Side-chain recognition between a minibinder and a Weeksellaceae outer membrane protein

A tyrosine on a loop of the target, met by both helices of a 65-residue minibinder, was the landmark of this binding site. The target was an outer membrane protein beta-barrel domain-containing protein from Weeksellaceae. Every structure and binding outcome described here came from computation, not from experiment.

Target sequence: MKKILFLLPFIGSSLLQAQKFEVSAAYGTPSVYGVGNMFADALVNIGTNSEEISGSNGVLNINALVYNHNMKWRYGLEFNVEFFEKKSQGYSTSSFISVLPRVDYFWSAADKKLRLYSGASAGILFSNGKYTDYTSNTKKNDNTAVFGFNIMPLGLRYGKDFGVFIEPNIGTRGFVNAGVSYIF

Starting binder sequence: DAFHQISMRIMTAYMKFKKKRYLKKLEKQLKEASDDKVEMIKEYIKITKDQIKILEKIQEIQAQQ

That tyrosine, target Tyr134, lay among binder residues Leu26, Gln29, Lys37, Met40, Ile41 and Tyr44. The binder's first helix began on a largely nonpolar target surface that included Val32, Gly36, Phe39, Ile170 and Phe175, then crossed more polar ground around Asp41 and Asp142. Each variant was compared with the baseline, the best design up to that point.

The Arg21→His variant's predicted affinity rose above that of the starting design. In the first helix, arginine had formed a salt bridge with target Asp142 and rested against Thr144. Histidine hydrogen-bonded to Asp142, kept Thr144 and added Tyr91, while binder Tyr14 lost its hydrogen bond to target Ser127 and binder Phe17 parted from Thr144. The compact ring may have fitted well enough to outweigh these losses. His21 was carried forward.

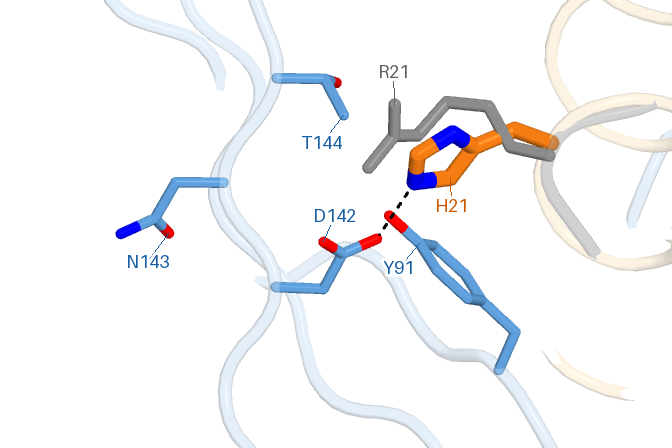
Arg21→His, with the old side chain in gray, the new one in orange, and target Tyr91, Asp142 and Thr144 in blue. Only one of the repeated predictions is pictured each time, with dashes for its possible hydrogen bonds; the text follows the consensus of the predictions, so the two can differ.

For the Tyr22→Ser variant, the computed affinity declined. The tyrosine had lain against target Gly90 and Tyr91, whereas serine found no lasting partner, presumably because it was too short to reach across from the first helix. Tyr22 stayed.

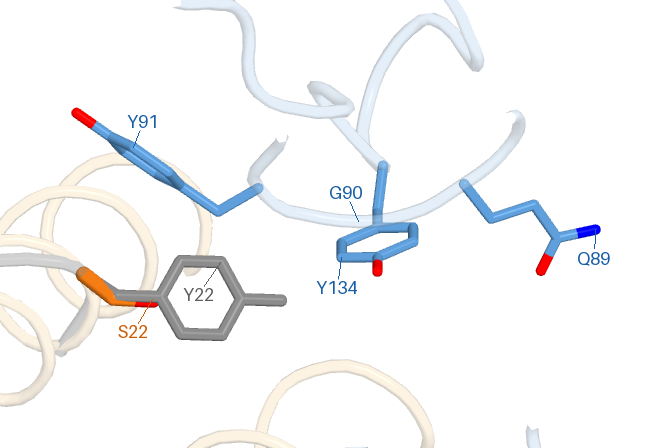
Tyr22→Ser beside target Gly90, Tyr91 and Tyr134.

Lys25→Arg was evaluated for its effect on binding, and the prediction was neutral. Both side chains touched target Tyr131 and formed a salt bridge with Asp142, so either positive group appeared to serve. Arginine's extra packing against Asp142 brought no evident gain, and lysine was retained.

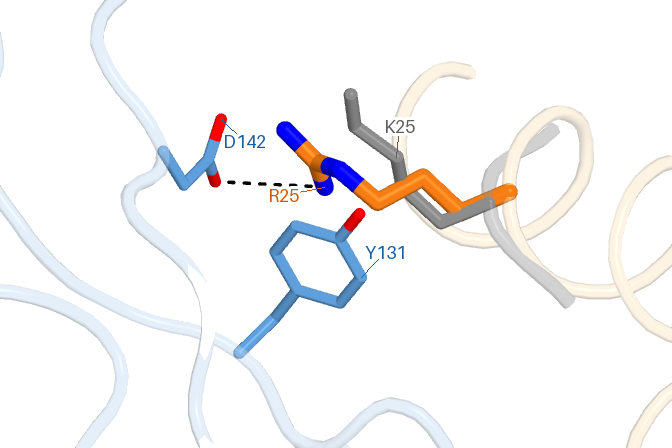
Lys25→Arg with target Tyr131 and Asp142.

With Phe3→Tyr, the design was expected to bind no differently. Near the start of the first helix, either ring rested on target Ile170 and Phe175. The added hydroxyl hydrogen-bonded to the backbone of target Asn169, but such a bond may only repay the cost of taking a polar group out of water. Phe3 remained.

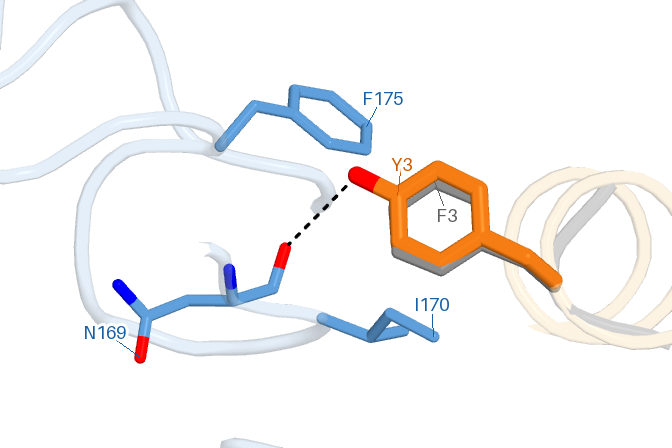
Phe3→Tyr near target Asn169, Ile170 and Phe175.

The Ile47→Phe variant's modelled affinity stayed level with the baseline. In the second helix, isoleucine had only grazed target Gly47, and phenylalanine made fuller contact with it. Glycine has no side chain and perhaps offered the ring too little surface to matter. The substitution was not adopted.

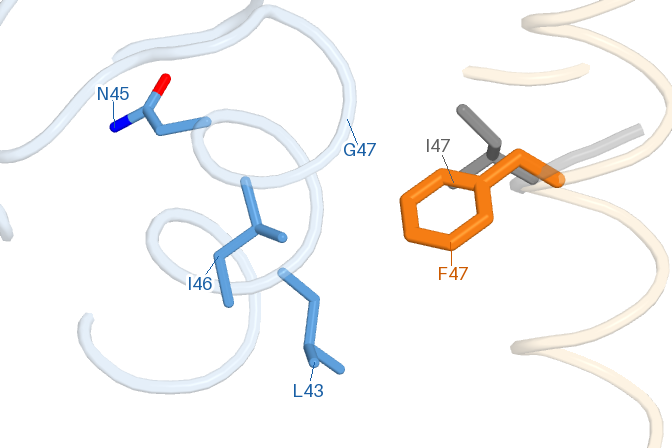
Binder Ile47→Phe alongside target Leu43, Ile46 and Gly47.

For the Gln29→Met variant, predicted affinity held steady. Late in the first helix, glutamine had hydrogen-bonded to the backbone of target Thr132 and Tyr134. Methionine gave up those bonds and lay along Tyr131, Asp133, Tyr134 and Thr135, while binder Lys37 lost its bond to the Thr135 backbone. Broader packing plausibly offset the polar losses. Gln29 was kept.

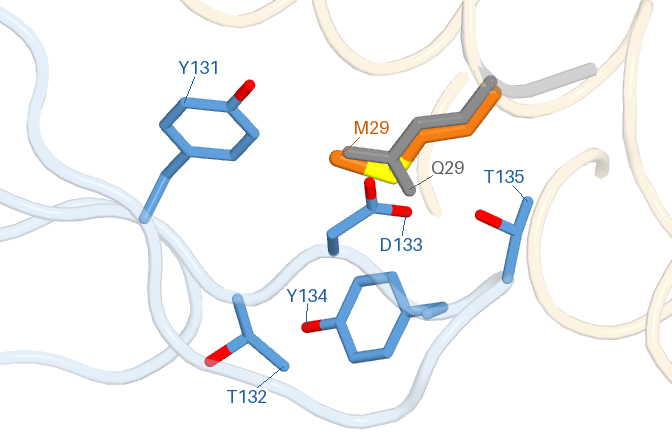
Gln29→Met with the target stretch from Tyr131 to Thr135.

The computed effect of Ser7→Thr on binding was unfavorable. Serine, in the first helix, touched target Phe175, and threonine reached Val32 as well, so the contacts alone did not explain the decline. Threonine's β-branched side chain generally suits helices poorly and may have been awkward here. The baseline was unchanged.

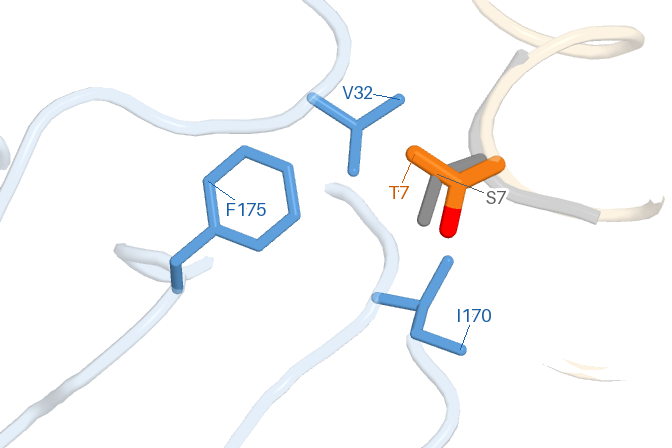
Ser7→Thr near target Val32, Ile170 and Phe175.

Gln51→Arg was predicted to make the design bind worse. From the second helix, glutamine met target Leu43, and arginine extended that contact to Val44. One possible cost was a charge brought beside nonpolar side chains with no salt bridge to compensate. Glutamine stayed.

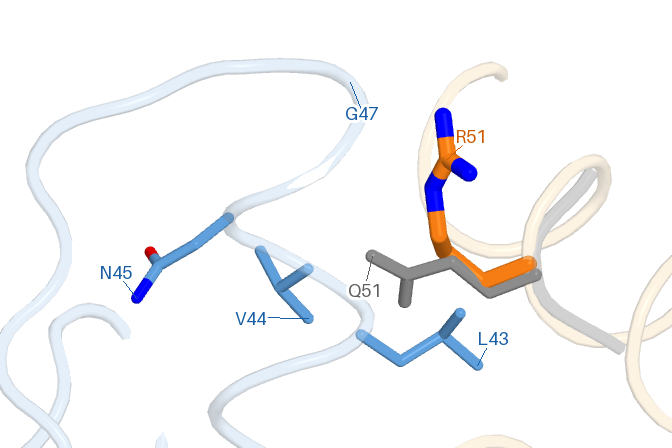
Gln51→Arg beside target Leu43, Val44 and Gly47.

The Met15→Leu variant's expected affinity sank far below the baseline. Methionine, midway along the first helix, had covered Gly36, Phe39 and Ala40 on a target helix. Leucine kept Phe39 and Ala40 but lost Gly36. A glycine leaves a hollow in a helical surface, which slender, flexible methionine could probably enter and forked leucine could not. Met15 was retained.

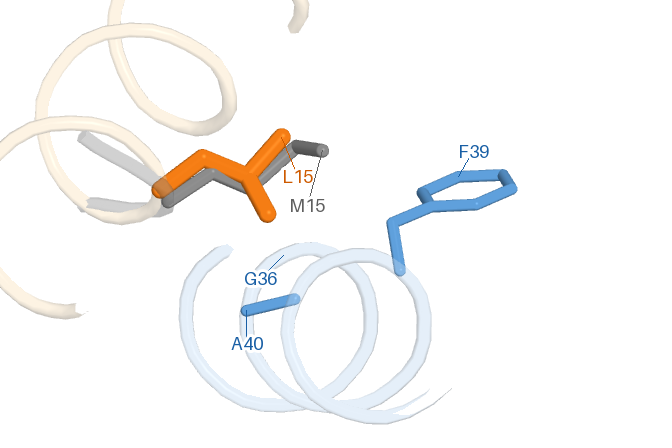
Met15→Leu with target Gly36, Phe39 and Ala40.

For the Gln29→Ile variant, modelled affinity fell. Isoleucine touched only target Tyr131 and Tyr134 and could not make glutamine's hydrogen bonds to the backbone. Binder Leu26 also lost target Tyr134, and binder Lys37 its bond to Thr135. Unlike methionine, the shorter, branched residue apparently supplied too little packing in exchange, and it was set aside.

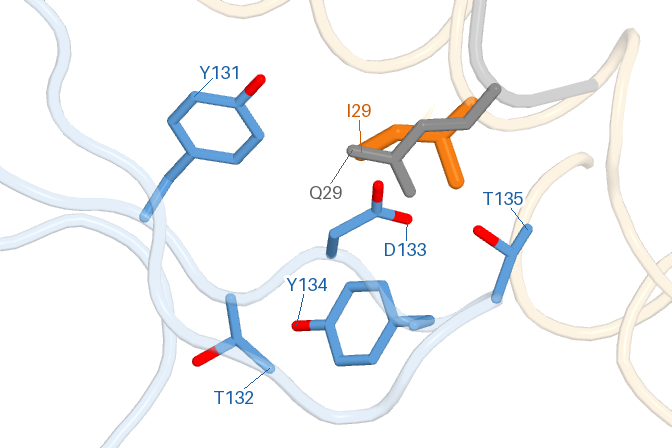
Gln29→Ile with target residues Tyr131 through Thr135.

Lys19→Val was assessed for its effect on binding, and the prediction was favorable. In the first helix, lysine had leaned on target Ala40 and Leu43 and hydrogen-bonded to the Ala40 backbone. Valine merely brushed Ala40 and Val44, so the contacts did not account for the gain. Removing a charge from beside a nonpolar surface may have helped. Val19 joined His21 in the baseline.

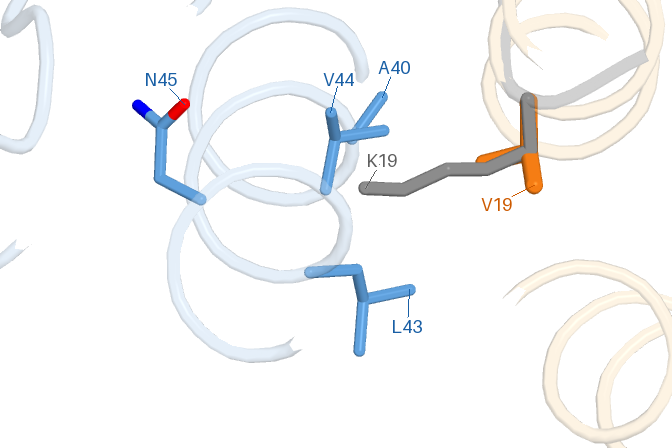
Lys19→Val near target Ala40, Leu43 and Val44.

Met15→Leu, made on this new baseline, was predicted to weaken binding greatly. Both residues touched target Phe39, Ala40 and Leu43, but again only methionine reached Gly36. The repeat supported the inference that shape mattered here beyond hydrophobicity, and methionine stayed.

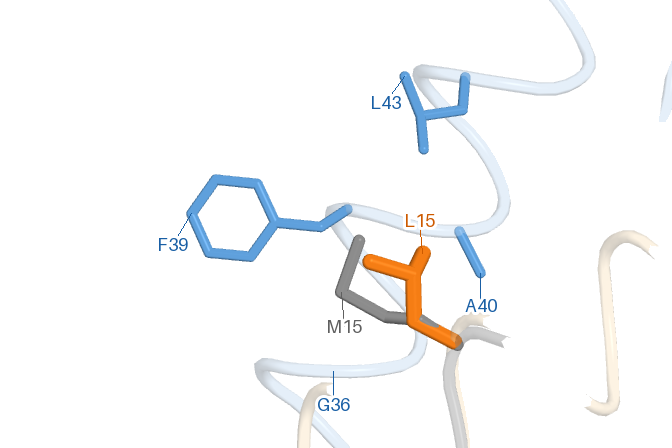
Met15→Leu with target Gly36, Phe39, Ala40 and Leu43.

The Met11→Ile variant's computed affinity remained about that of the baseline. Isoleucine preserved the contacts with target Val32, Val35 and Gly36 but lost Phe175. Meanwhile binder Tyr14 settled against target Gly36, and binder Val19 against Ala40, possibly making up the difference. The substitution was not carried forward.

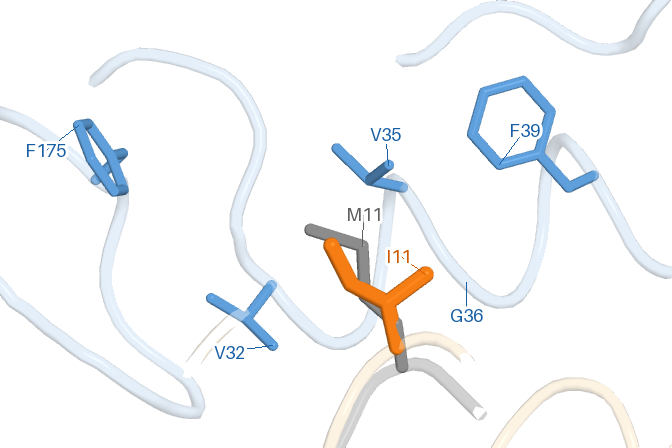
Met11→Ile among target Val32, Val35, Gly36 and Phe175.

For the Lys18→Glu variant, predicted affinity dropped. From the middle of the first helix, lysine had made a salt bridge with target Asp41 and hydrogen bonds to Asn37 and Thr93. Glutamate lost this network, keeping Ala40 and hydrogen-bonding to Tyr91. Binder His21 gained contact with target Tyr91, but binder Met15 and Gln29 drew away from Leu43 and Thr135, respectively. A negative charge near Asp41 probably compounded the losses, and Lys18 remained.

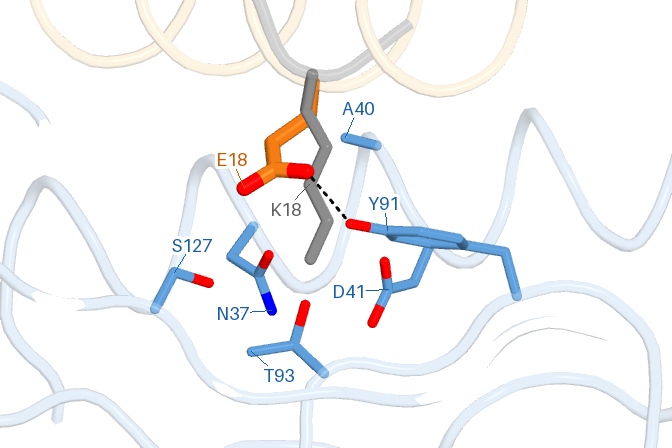
Lys18→Glu with target Asn37, Asp41, Tyr91 and Thr93.

The modelled effect of Tyr22→Phe on binding was favorable. In this baseline, the tyrosine's only steady partner was target Val44, whereas phenylalanine nestled among Val44, Thr48 and Tyr91. Binder Lys37 also gained packing against target Thr135. Together with the serine variant, this suggested that the ring was the useful part and sat better without a hydroxyl. Phe22 entered the baseline.

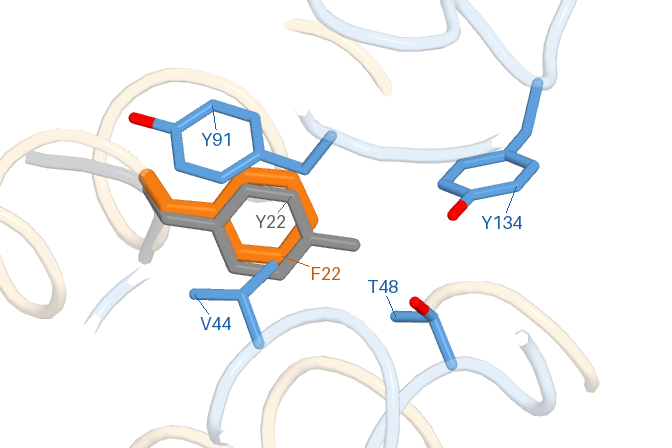
Tyr22→Phe among target Val44, Thr48, Tyr91 and Tyr134.

With Tyr44→Leu, the design was expected to bind less well. In the second helix, tyrosine had spanned target Thr48 and Tyr134, while leucine kept Tyr134 and traded Thr48 for Gly47. Binder His21 gained packing against target Asp142, but binder Gln29 lost its bond to the Thr132 backbone. The longer aromatic side chain seemed the better bridge between these parts of the target, and it was kept.

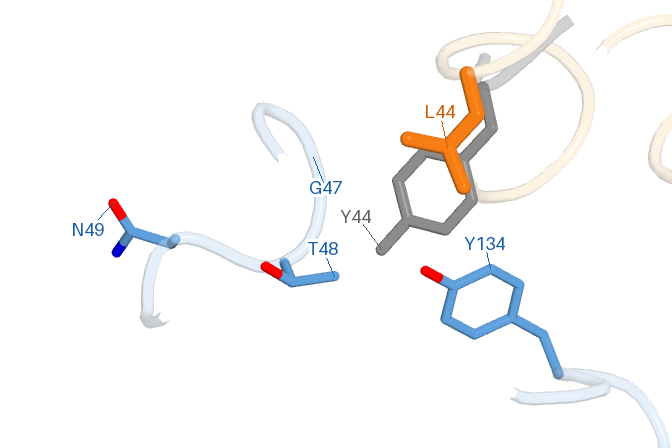
Binder Tyr44→Leu beside target Gly47, Thr48 and Tyr134.

The Met11→Ile variant's predicted affinity, now with Phe22 present, stayed level with the baseline. As before, isoleucine held target Val32, Val35 and Gly36 and released Phe175, while binder Tyr14 gained Gly36. Position 11 thus appeared more tolerant of branching than position 15, a helical turn away. Met11 remained.

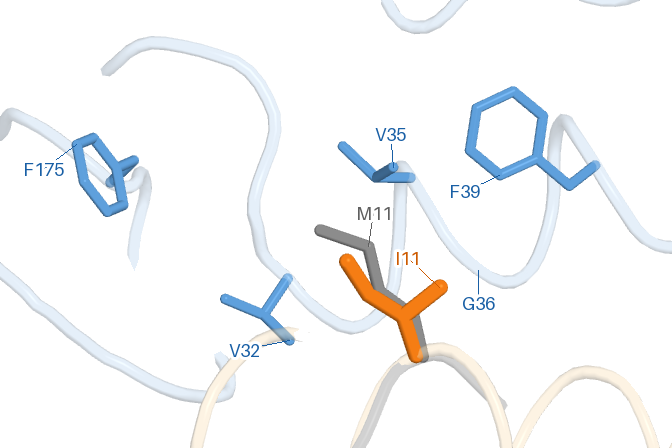
Met11→Ile with target Val32, Val35, Gly36 and Phe175.

The best design overall combined Lys19→Val, Arg21→His and Tyr22→Phe. It was predicted to bind far better than the starting design, and its interface was modelled with confidence.

Final binder sequence: DAFHQISMRIMTAYMKFKVKHFLKKLEKQLKEASDDKVEMIKEYIKITKDQIKILEKIQEIQAQQ

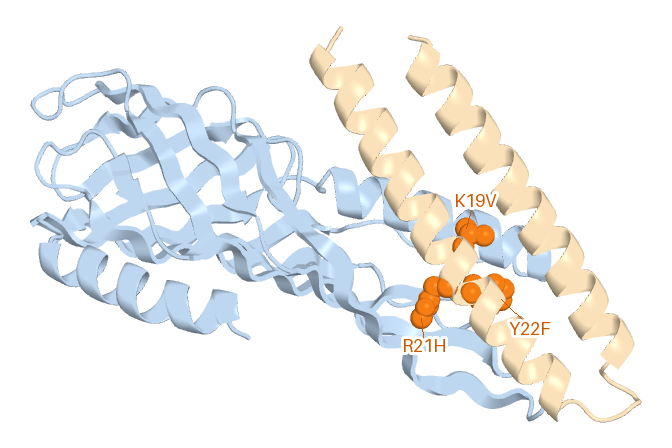
The whole final complex, with the target in pale blue, the binder in pale orange, and the substituted side chains Val19, His21 and Phe22 as orange spheres.

Taken together, the predictions favored a first helix that followed the changing chemistry of the target. Over the nonpolar surface, this meant an aromatic ring at binder position 3, a small serine at 7, methionine or isoleucine at 11 and, above all, methionine at 15 reaching target Gly36. Further along, they favored Lys18 paired with target Asp41, valine at 19, phenylalanine at 22, and both His21 and a positive residue at 25 facing target Asp142. Around target Tyr134, they favored tyrosine at binder position 44 and either hydrogen-bonding glutamine or flexible methionine at 29.

The predictions argued against leucine at binder position 15, β-branching at 7 or 29, a reversed charge at 18, arginine at 51, and smaller replacements for the rings at 22 and 44. An added contact or hydrogen bond did not by itself improve computed binding, which seemed to depend more on matching each side chain's shape and charge to its own patch of the target.